Designing a nanobody against YcgR

The surface this nanobody covers on YcgR, a flagellar brake protein from Thauera aminoaromatica, is made mostly of beta strands and loops, including a stretch near the N-terminus. It mixes charged and polar side chains with hydrophobic ones. All structures and outcomes here are computed rather than measured, so real binding may differ.

Target sequence: MAELSTPSPASPAPLDGGRGDELEKFTLRGARQILQLLQDLITHRGLITAHTGGGHSFMTAVLKVDEERGRVVLDPSPDPQANRRALAAPRLTCVTQLDGIRIQFPLVGLGEGQDKGRPALFAPLPAEMLRLQRREFYRLQVPLAHELSCLLKAEDLARKPVEVSARVIDIGAGGVAVVVPTGAAEFVIGGTLPACRLALPDGEPIELDLEVRNLNRQTQRNGTEQLRVGLRFAALPRAADTRIQRYIFKTERALNAKARGGL

Starting binder: QWQLVESGGGLVQAGGSLRLSCTASGRTFSSYDMGWYRQTAGNEREWVAFIYSGGSTTYADSVKGRFTISRDNAKNTVYLQMNSLKPEDTAVYYCAADVEYYSESGLPDEYDYWGQGTPVTVSS

The two are predicted to dock like this:
């Protein structure tokens, strides 16, 4: 008889977090380097996810750096509640990607005000930024035209089985992030969604088990709210991994070719 | 199970000094970014100072040059040295810990932990 291992699925695992020694080599602490990286984000119009804690985030951008006052200026959300959560948070964790490199930095002391007569959010320059130049942190932003989806086998509010077709918004070696309509299903951090189906363009959907790693009610640049679900691949078969890596590689090549040819 | 306990508050005359402590119990906090916040009655909590796990610090303009945040990872303790105190510094002072985790989905998972607060009164 095979022993049934019962994972601890009902509660989210306590996260053993914080910046470890592995990340130290990716940490920028020089004021000049921080200013330059923030300027690069402005120049490339990098879209930033600002996490406010409590499972909430909103989309923003760095509008400018006020070097004289030592402050960064962010685009506020059109949703006033997202702005209130940001102002009340102990910090914002800002996440973005520049040239395939993951950028992360905290902002503390966020305040509101105006920049050239327009509402804006202000914070002191961060004292450090992560510039994570490692392939395992890479997440391909899935083009909307691909309409990549994942069929999730989840439960509704009454704990009845439900299937949800969720749009895949990013994909990497270890998982996907999807968006679902609010109220379409209930998700539990640490929970497993068995026998989900990831639809890639190059063949039959991949059947795989997914683990819920994070839940985030994300306010978009237009002010609408979506539930973003971060999903880890559990026990990914080699053939499925190969198809996912091939999709990422081909899509990267196609996007790079468009950028060169369409300019 | 993971708790932050502030101490060292009290009554002090303007121009005086006070050192606040915040000790984390049940966990090592050397990997955590830590902050001090304060709140007066009827107002929202305001940020005072922040120290990264790597030791870098940043301060609110209102306290820059007067307050110093530091940490002792061996004691799981963060400190706020408050010098040249003003009546406007009167508040309940809170420490907070932020925990970052990187998931395979590429999003950080964060948890905020707050202490119960320690009151500071600066008499004029």
């Amino acid at each position: 008889m095979a022993e049934l291992s019962t994972p601890s699925p009902a509660s989210p695992a306590p996260l053993d977090g914080g910046r470890g020694d592995e990340l130290e080599k990716f940490t920028l602490r020089g004021a000049r380097q921080i200013l330059q990286l923030l300027q690069d984000l402005i120049t490339h119009r990098g879209l930033i996810t600002a996490h406010t804690g409590g499972g909430h985030s909103f989309m923003t951008a760095v509008l400018k750096v006020d070097e004289e006052r030592g402050r960064v200026v962010l685009d506020p959300s059109p949703d006033p509640q997202a702005n209130r959560r940001a102002l009340a948070a102990p910090r914002l964790t800002c996440v973005t990607q520049l040239d395939g490199i993951r950028i992360q930095f905290p902002l503390v002391g966020l305040g509101e005000g105006q920049d050239k007569g327009r509402p804006a959010l202000f914070a002191p320059l961060p004292a450090e930024m992560l510039r994570l130049q490692r392939r395992e942190f890479y997440r391909l932003q899935v083009p909307l035209a691909h309409e990549l989806s994942c069929l999730l086998k989840a439960e509704d509010l009454a704990r009845k089985p439900v299937e949800v077709s969720a749009r895949v918004i990013d994909i990497g070696a270890g998982g996907v992030a999807v968006v679902v309509p609010t109220g379409a299903a209930e998700f539990v951090i640490g929970g497993t969604l068995p026998a989900c189906r990831l639809a890639l363009p190059d063949g039959e959907p991949i059947e795989l088990d997914l683990e819920v790693r994070n839940l985030n009610r994300q306010t978009q640049r237009n002010g609408t709210e979506q539930l973003r679900v971060g999903l880890r691949f559990a026990a990914l078969p080699r053939a499925a991994d190969t198809r996912i890596q091939r999709y990422i590689f081909k899509t990267e090549r196609a996007l790079n070719a468009k950028a060169r040819g369409g300019l | 199970q993971w708790q932050l306990v502030e101490s060292g508050g009290g009554l002090v005359q303007a121009g005086g000094s006070l050192r606040l402590s915040c000790t984390a119990s049940g966990r090592t906090f050397s990997s955590y970014d830590m902050g001090w916040y304060r709140q007066t009655a009827g107002n929202e909590r305001e940020w005072v100072a922040f120290i990264y796990s790597g030791g870098s610090t940043t301060y609110a303009d209102s306290v820059k040059g007067r307050f110093t945040i530091s940490r002792d990872n061996a004691k799981n303790t963060v400190y706020l040295q408050m010098n040249s105190l003003k009546p406007e510094d009167t508040a309940v002072y809170y420490c907070a810990a932020d925990v970052e985790y990187y998931s395979e989905s590429g999003l950080p998972d964060e948890y905020d932990y707050w202490g119960q607060g320690t009151p500071v009164t600066v008499s004029s």

Residues are numbered sequentially along each chain, not by an antibody scheme. Each mutant is built on the best design so far, called the reference, and compared with it. The first reference is the starting binder, which the prediction cannot place reliably on the target. Replacements lie in CDR3, the binder's third binding loop, unless noted.

Mutant 1. The replacements are E100→D and S105→Y, and neither old residue has dependable contacts. Predicted affinity rises greatly, and this mutant becomes the reference. D100 only grazes target P14, while Y105 lies against target G174 and R213 and makes a backbone hydrogen bond to R139. The aromatic ring may give the loop an anchor, though the two replacements are not tested apart.

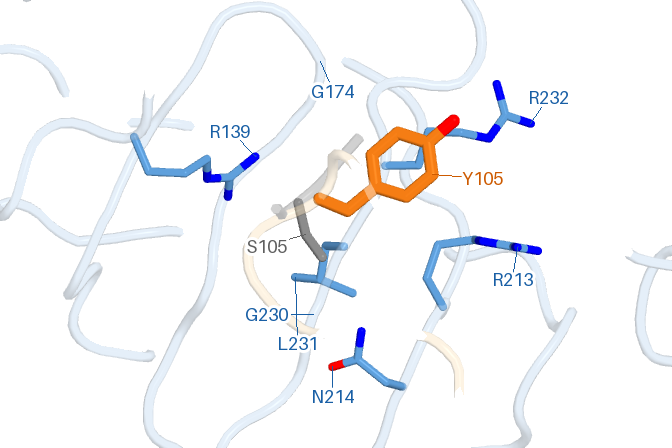
S105→Y near target R139, G174 and R213, with the old side chain gray, the new one orange and target residues blue. Dashes in these pictures mark polar contacts in a single prediction; the discussion ignores those that don't recur across predictions.

Mutant 2. Y101→W comes with D100→E and Y105→S, which restore the starting residues. In the reference, Y101 rests on target R19 and has a backbone hydrogen bond to Q104. The result is a binder predicted to grip far less firmly. No reliable pose emerges, so the larger ring at 101 apparently cannot make up for the reversions.

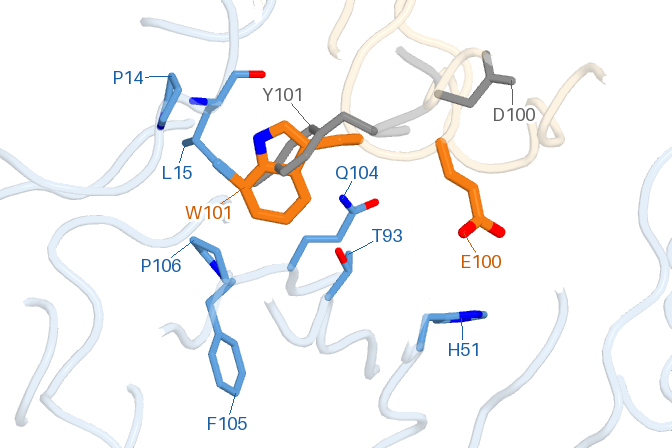
Y101→W and D100→E, with target P14, T93 and Q104.

Mutant 3. D100→E and Y105→S now accompany S56→R in CDR2, where the serine hydrogen-bonds to target E128. This binder is a far weaker predicted hit than the reference. Arginine could in principle pair with that glutamate, but the complex is too uncertain to show it.

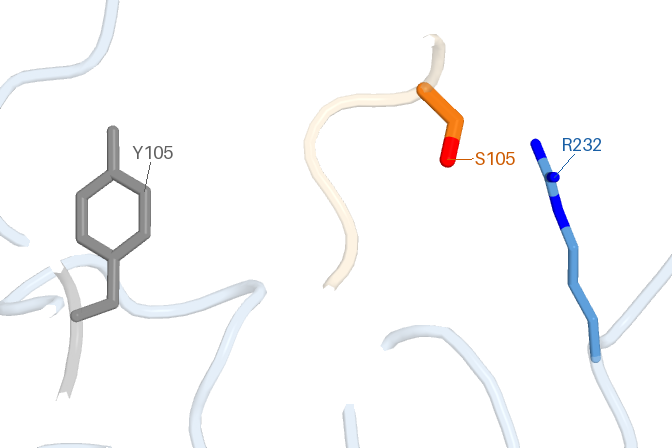
Y105→S near target R232, with the old binder laid onto the new pose.

Mutant 4. Here D100→E and Y105→S come with E104→D, shortening an acid that lies against target F137. Predicted binding is preserved, and the reference stays. In a shifted pose, D104 forms a salt bridge with target R232, and E100 with target R91. Only E104→D separates this mutant from the starting binder, so the shorter acid seems to offer another way of seating the loop.

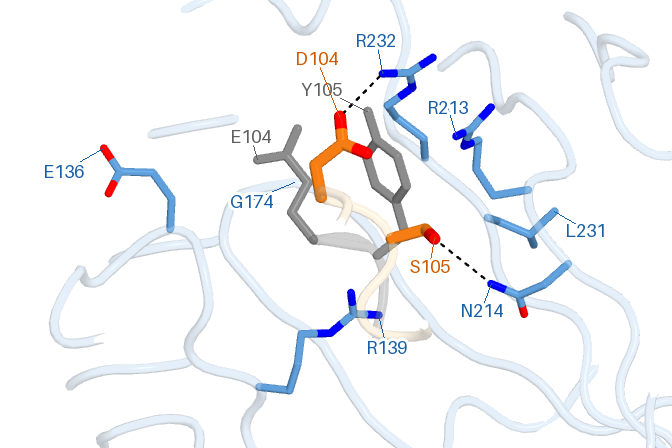
Y105→S and E104→D, with target R139, N214 and R232.

Mutant 5. V99→Y joins D100→E and Y105→S, enlarging a residue with no lasting target contact. With these replacements, the binder is expected to grip far worse. Like the starting design, it cannot be placed with confidence, which suggests that tyrosine at 99 does not offset the reversions.

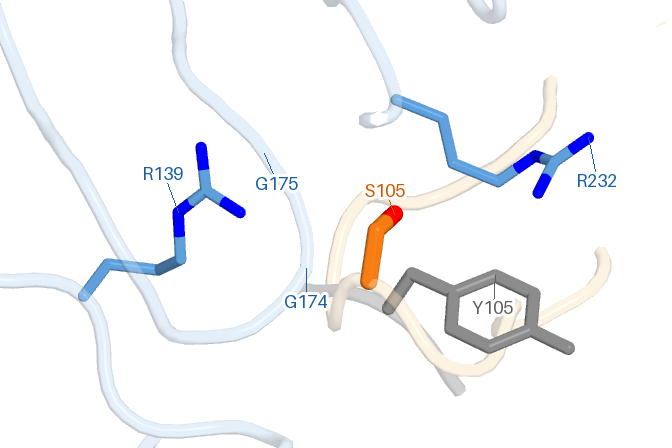
Y105→S near target R139, G174 and R232, with the old binder laid onto the new pose.

Mutant 6. The replacements are D98→S, L107→N, E110→M, D112→R and Y113→V. Beforehand, D98 has a salt bridge with target R91, and L107 sits against target N214 and R228. Binder E110 and D112 merely brush the surface, and Y113 has no regular partner. With this set, predicted binding probably weakens. The pose moves, and N107, M110 and R112 all find hydrogen bonds, but the salt bridges from binder 98 to target R91 and from binder D109 to target R213 disappear. Removing acids beside these arginines may cost more than the new contacts return.

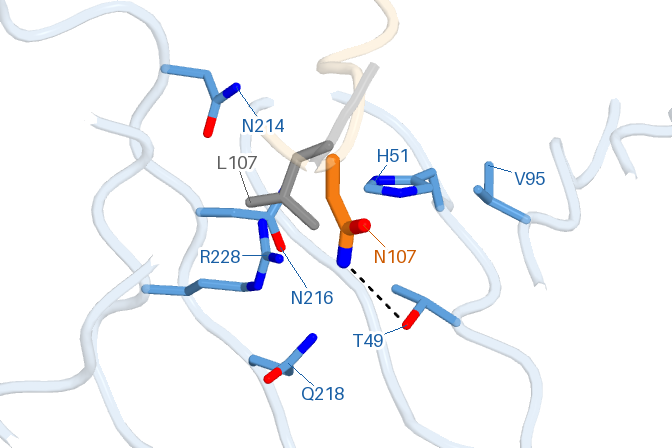
L107→N among target T49, H51, N214 and R228.

Mutant 7. This one combines V99→S, D100→W, Y102→F, S103→T and P108→S. Of the old residues, Y102 touches target L23 and L132, P108 touches target H51, T93 and V95, and the others make little or no contact. Predicted affinity increases, and all five replacements carry into the new reference. The binder resettles with W100 against target R19, T93, Q104, F105, P106, M129 and L130. F102 takes over target T93 and V95, and S99 hydrogen-bonds to target G18 and R91. Covering a partly hydrophobic patch with a broad indole ring is a plausible gain, though this mutant alone cannot assign credit.

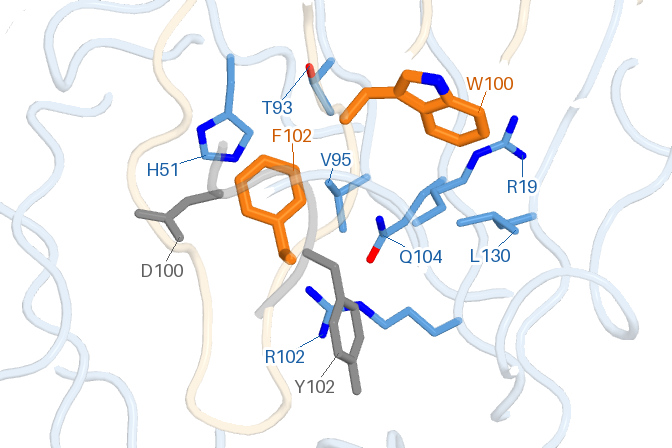
Y102→F and D100→W, with target R19, T93, V95, Q104 and L130.

Mutant 8. The replacements are F102→Y, Y105→W and G106→S. In the reference, F102 contacts target T93, V95 and Q104, Y105 contacts target G174, R213 and R232, and G106 skims target R102. They yield a binder that probably grips less firmly in the prediction. W105 occupies much the same site as the tyrosine, but Y102 only brushes target Q104, and S106 makes little contact. Looser packing at 102 may contribute, although the whole pose also moves.

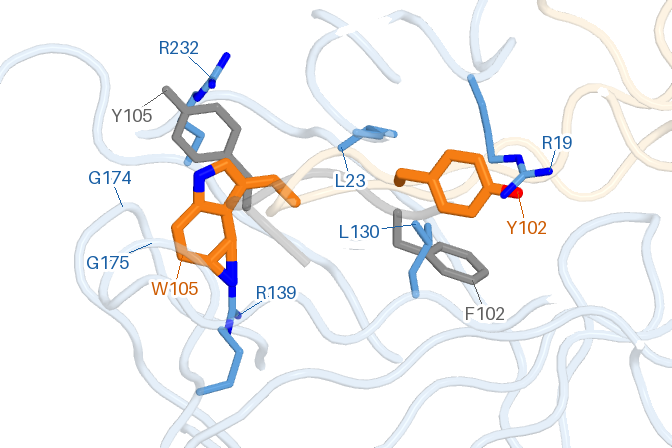
Y105→W and F102→Y, with target R19, L23, R139 and R232.

Mutant 9. F102→Y and G106→S are now paired with S99→Y, replacing the serine that hydrogen-bonds to target G18 and R91. The binder is a comparable predicted hit, and the reference is unchanged. Y99 keeps the backbone bond to target R91, Y102 makes backbone bonds to target R102 and Q104, and S106 makes one to target N214. These gains may balance the contacts that binder S31 and W100 lose with target R19.

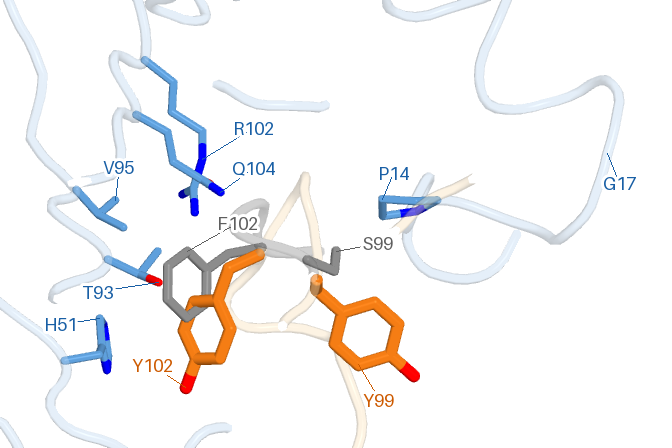
F102→Y and S99→Y, with target P14, H51, R102 and Q104.

Mutant 10. S99→Y and G106→S replace the same serine and glycine, while binder F102 stays. Predicted target binding is greatly diminished, and no trustworthy pose remains. The only difference from mutant 9 is at 102, so tyrosine is much preferred to phenylalanine there in this setting. The contacts do not show why the hydroxyl matters.

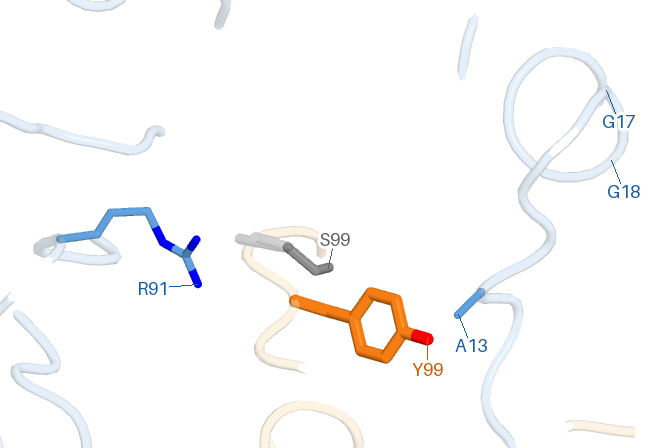
S99→Y near target G17, G18 and R91.

Mutant 11. W100→D alone replaces the ring that spans target R19, F105, P106, L130 and their neighbors. With it, the binder is predicted to grip worse. The pose shifts, and D100 touches only target T93. This isolates the value of the tryptophan, most likely because a small charged side chain cannot cover the same surface.

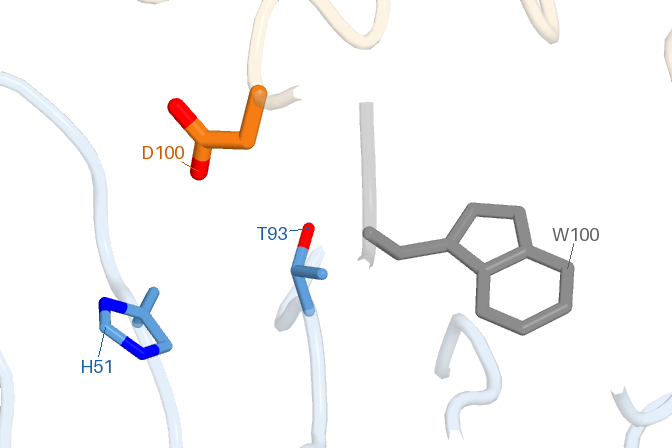
W100→D near target H51 and T93, with the old binder laid onto the new pose.

Mutant 12. F50→Y in CDR2 comes with F102→Y and S108→P. The old F50 leans on target V108, F102 on target T93, V95 and Q104, and S108 just reaches target N214. Predicted binding improves, making this the reference. Y50 keeps target V108, Y102 lies against target R102, and P108 meets target H51. In the altered pose, binder R27 gains a salt bridge with target D16, although binder D33 comes close to the like-charged target E128. Proline may help by stiffening the loop, but its share cannot be separated from the others.

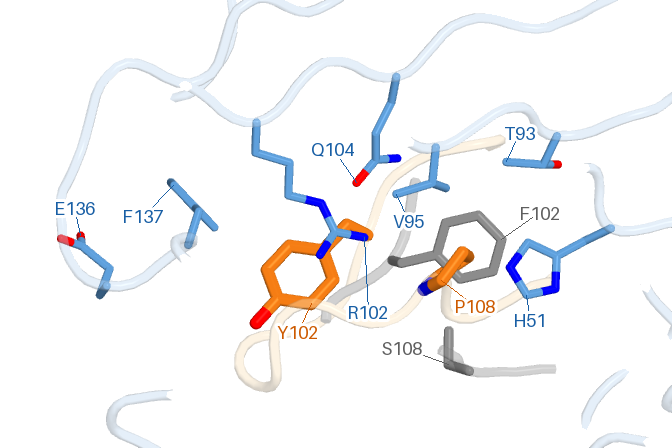
F102→Y and S108→P, with target H51, V95 and R102.

Mutant 13. D98→G removes the acid paired with target R91, and S99→Y replaces a serine now only lightly touching target R19 and R91. Modelled affinity decreases. Y99 settles against target R19 and L23, but the salt bridge is gone, as is the hydrogen bond from binder Y37 to target P90. Losing the charge pair, perhaps along with added flexibility from glycine, is a likely cause.

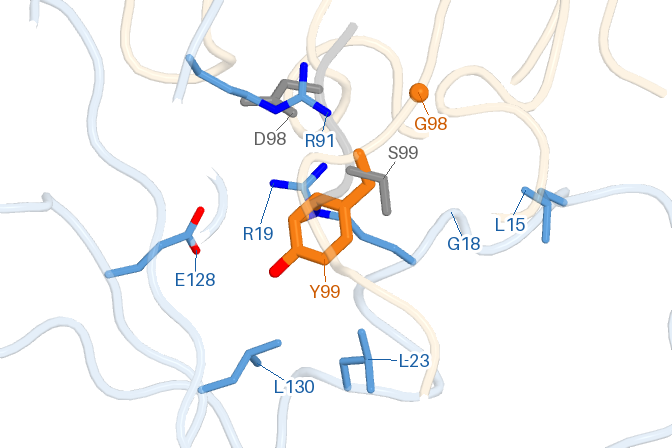
S99→Y and D98→G, with target R19, L23 and R91.

Mutant 14. S99→Q puts a longer polar side chain in place of that lightly engaged serine. It yields a binder expected to grip just as firmly, and is not carried forward. Q99 reaches target L15 and R19, while binder Y52 loses target P126 and binder Y105 loses target R213. The shifted pose seems to trade some contacts for others.

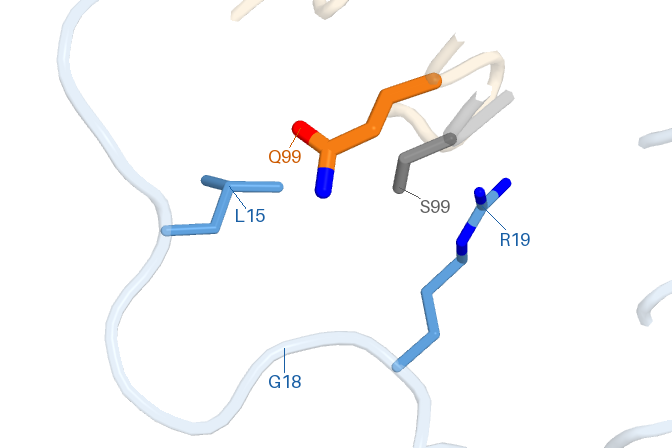
S99→Q beside target L15, G18 and R19.

Mutant 15. S99→Y now replaces the same serine by itself. The binder is a comparable hit in the prediction, so the reference stays. Y99 rests on target P14 in a shifted pose. Because tyrosine alone is tolerated here, the decline in mutant 13 points to D98→G.

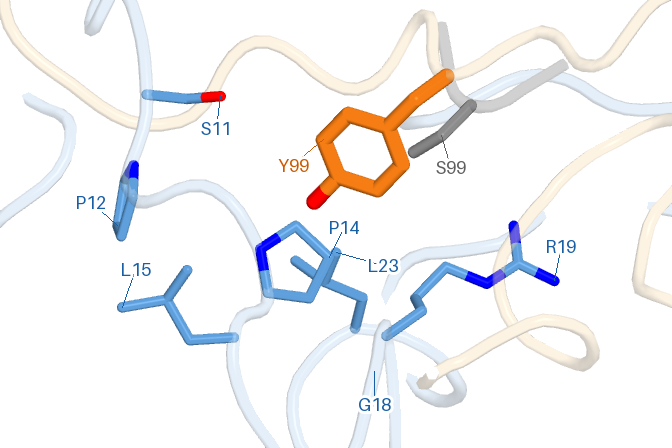
S99→Y with target P14, L15 and R19.

Mutant 16. E104→D and G106→S alter an acid that skims target E136 and R213 and a glycine with no consistent partner. Computed binding is preserved, and neither replacement is kept. D104 only grazes target R139 and R213, and S106 does the same to target R213 and N214. The salt bridge to target R232 seen in mutant 4 does not appear, which may be why aspartate brings no evident gain here.

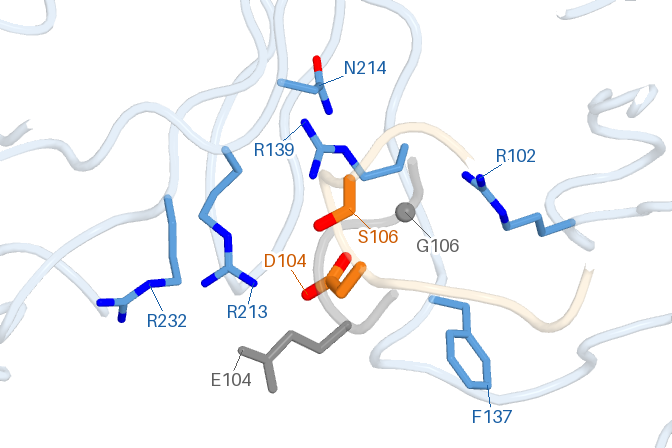
E104→D and G106→S, with target R139, R213, N214 and R232.

Mutant 17. G106→S is paired with D109→E, and neither old residue holds a steady contact. Predicted binding improves slightly, and the mutant becomes the reference. S106 again makes only glancing contact, while E109 forms a salt bridge with target R91 and a hydrogen bond with T93. The longer reach of glutamate is a reasonable explanation, though D109→E is not tested alone.

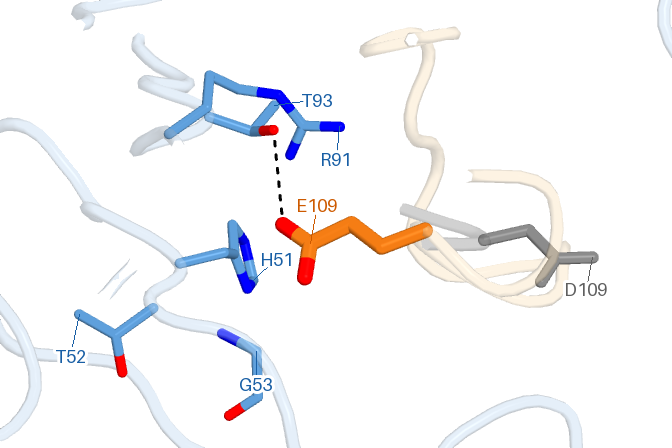
D109→E near target H51, R91 and T93, with the old binder laid onto the new pose.

Mutant 17 is the best design overall, with a confidently modelled interface and far better predicted binding than the start. Its net replacements are F50→Y, V99→S, E100→W, S103→T, S105→Y, G106→S and D109→E.

Final binder: QWQLVESGGGLVQAGGSLRLSCTASGRTFSSYDMGWYRQTAGNEREWVAYIYSGGSTTYADSVKGRFTISRDNAKNTVYLQMNSLKPEDTAVYYCAADSWYYTEYSLPEEYDYWGQGTPVTVSS

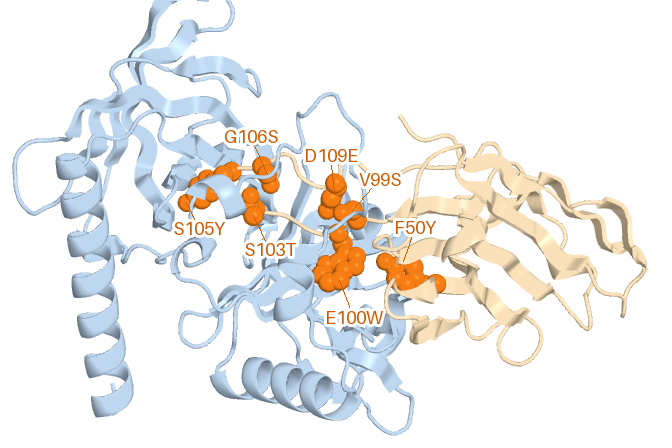
The final complex, with the target pale blue, the binder pale orange and side chains that differ from the start as orange spheres.

The predictions favor a CDR3 that brings both aromatic rings and acids to this target. The clearest case is tryptophan at binder 100, covering the patch around target F105, P106, M129 and L130. Tyrosine at binder 105 occupies a second site by target R139, G174 and G175, although serine serves in one early mutant with D104. Tyrosine at binder 102 lies on target H51 and V95, and beats phenylalanine in the one direct comparison. Binder D98, E109 and D112 gather around target R91, with the best evidence supporting the acid at 98.

Outside CDR3, the modelled interface also draws on aromatic residues. Binder Y37 and W114 meet target P90, binder W47 and Y50 meet target V108, and binder Y52 meets target P126, though none is tested individually.

The predictions argue against trading the tryptophan at 100 for a small acid, stripping the charge from 98, or combining Y99 and S106 with F102 in the binder. Extra bulk at binder 99 is at best neutral even when it adds contacts, so they favor keeping the aromatic anchors and the acids facing target R91 over simply touching more of the surface.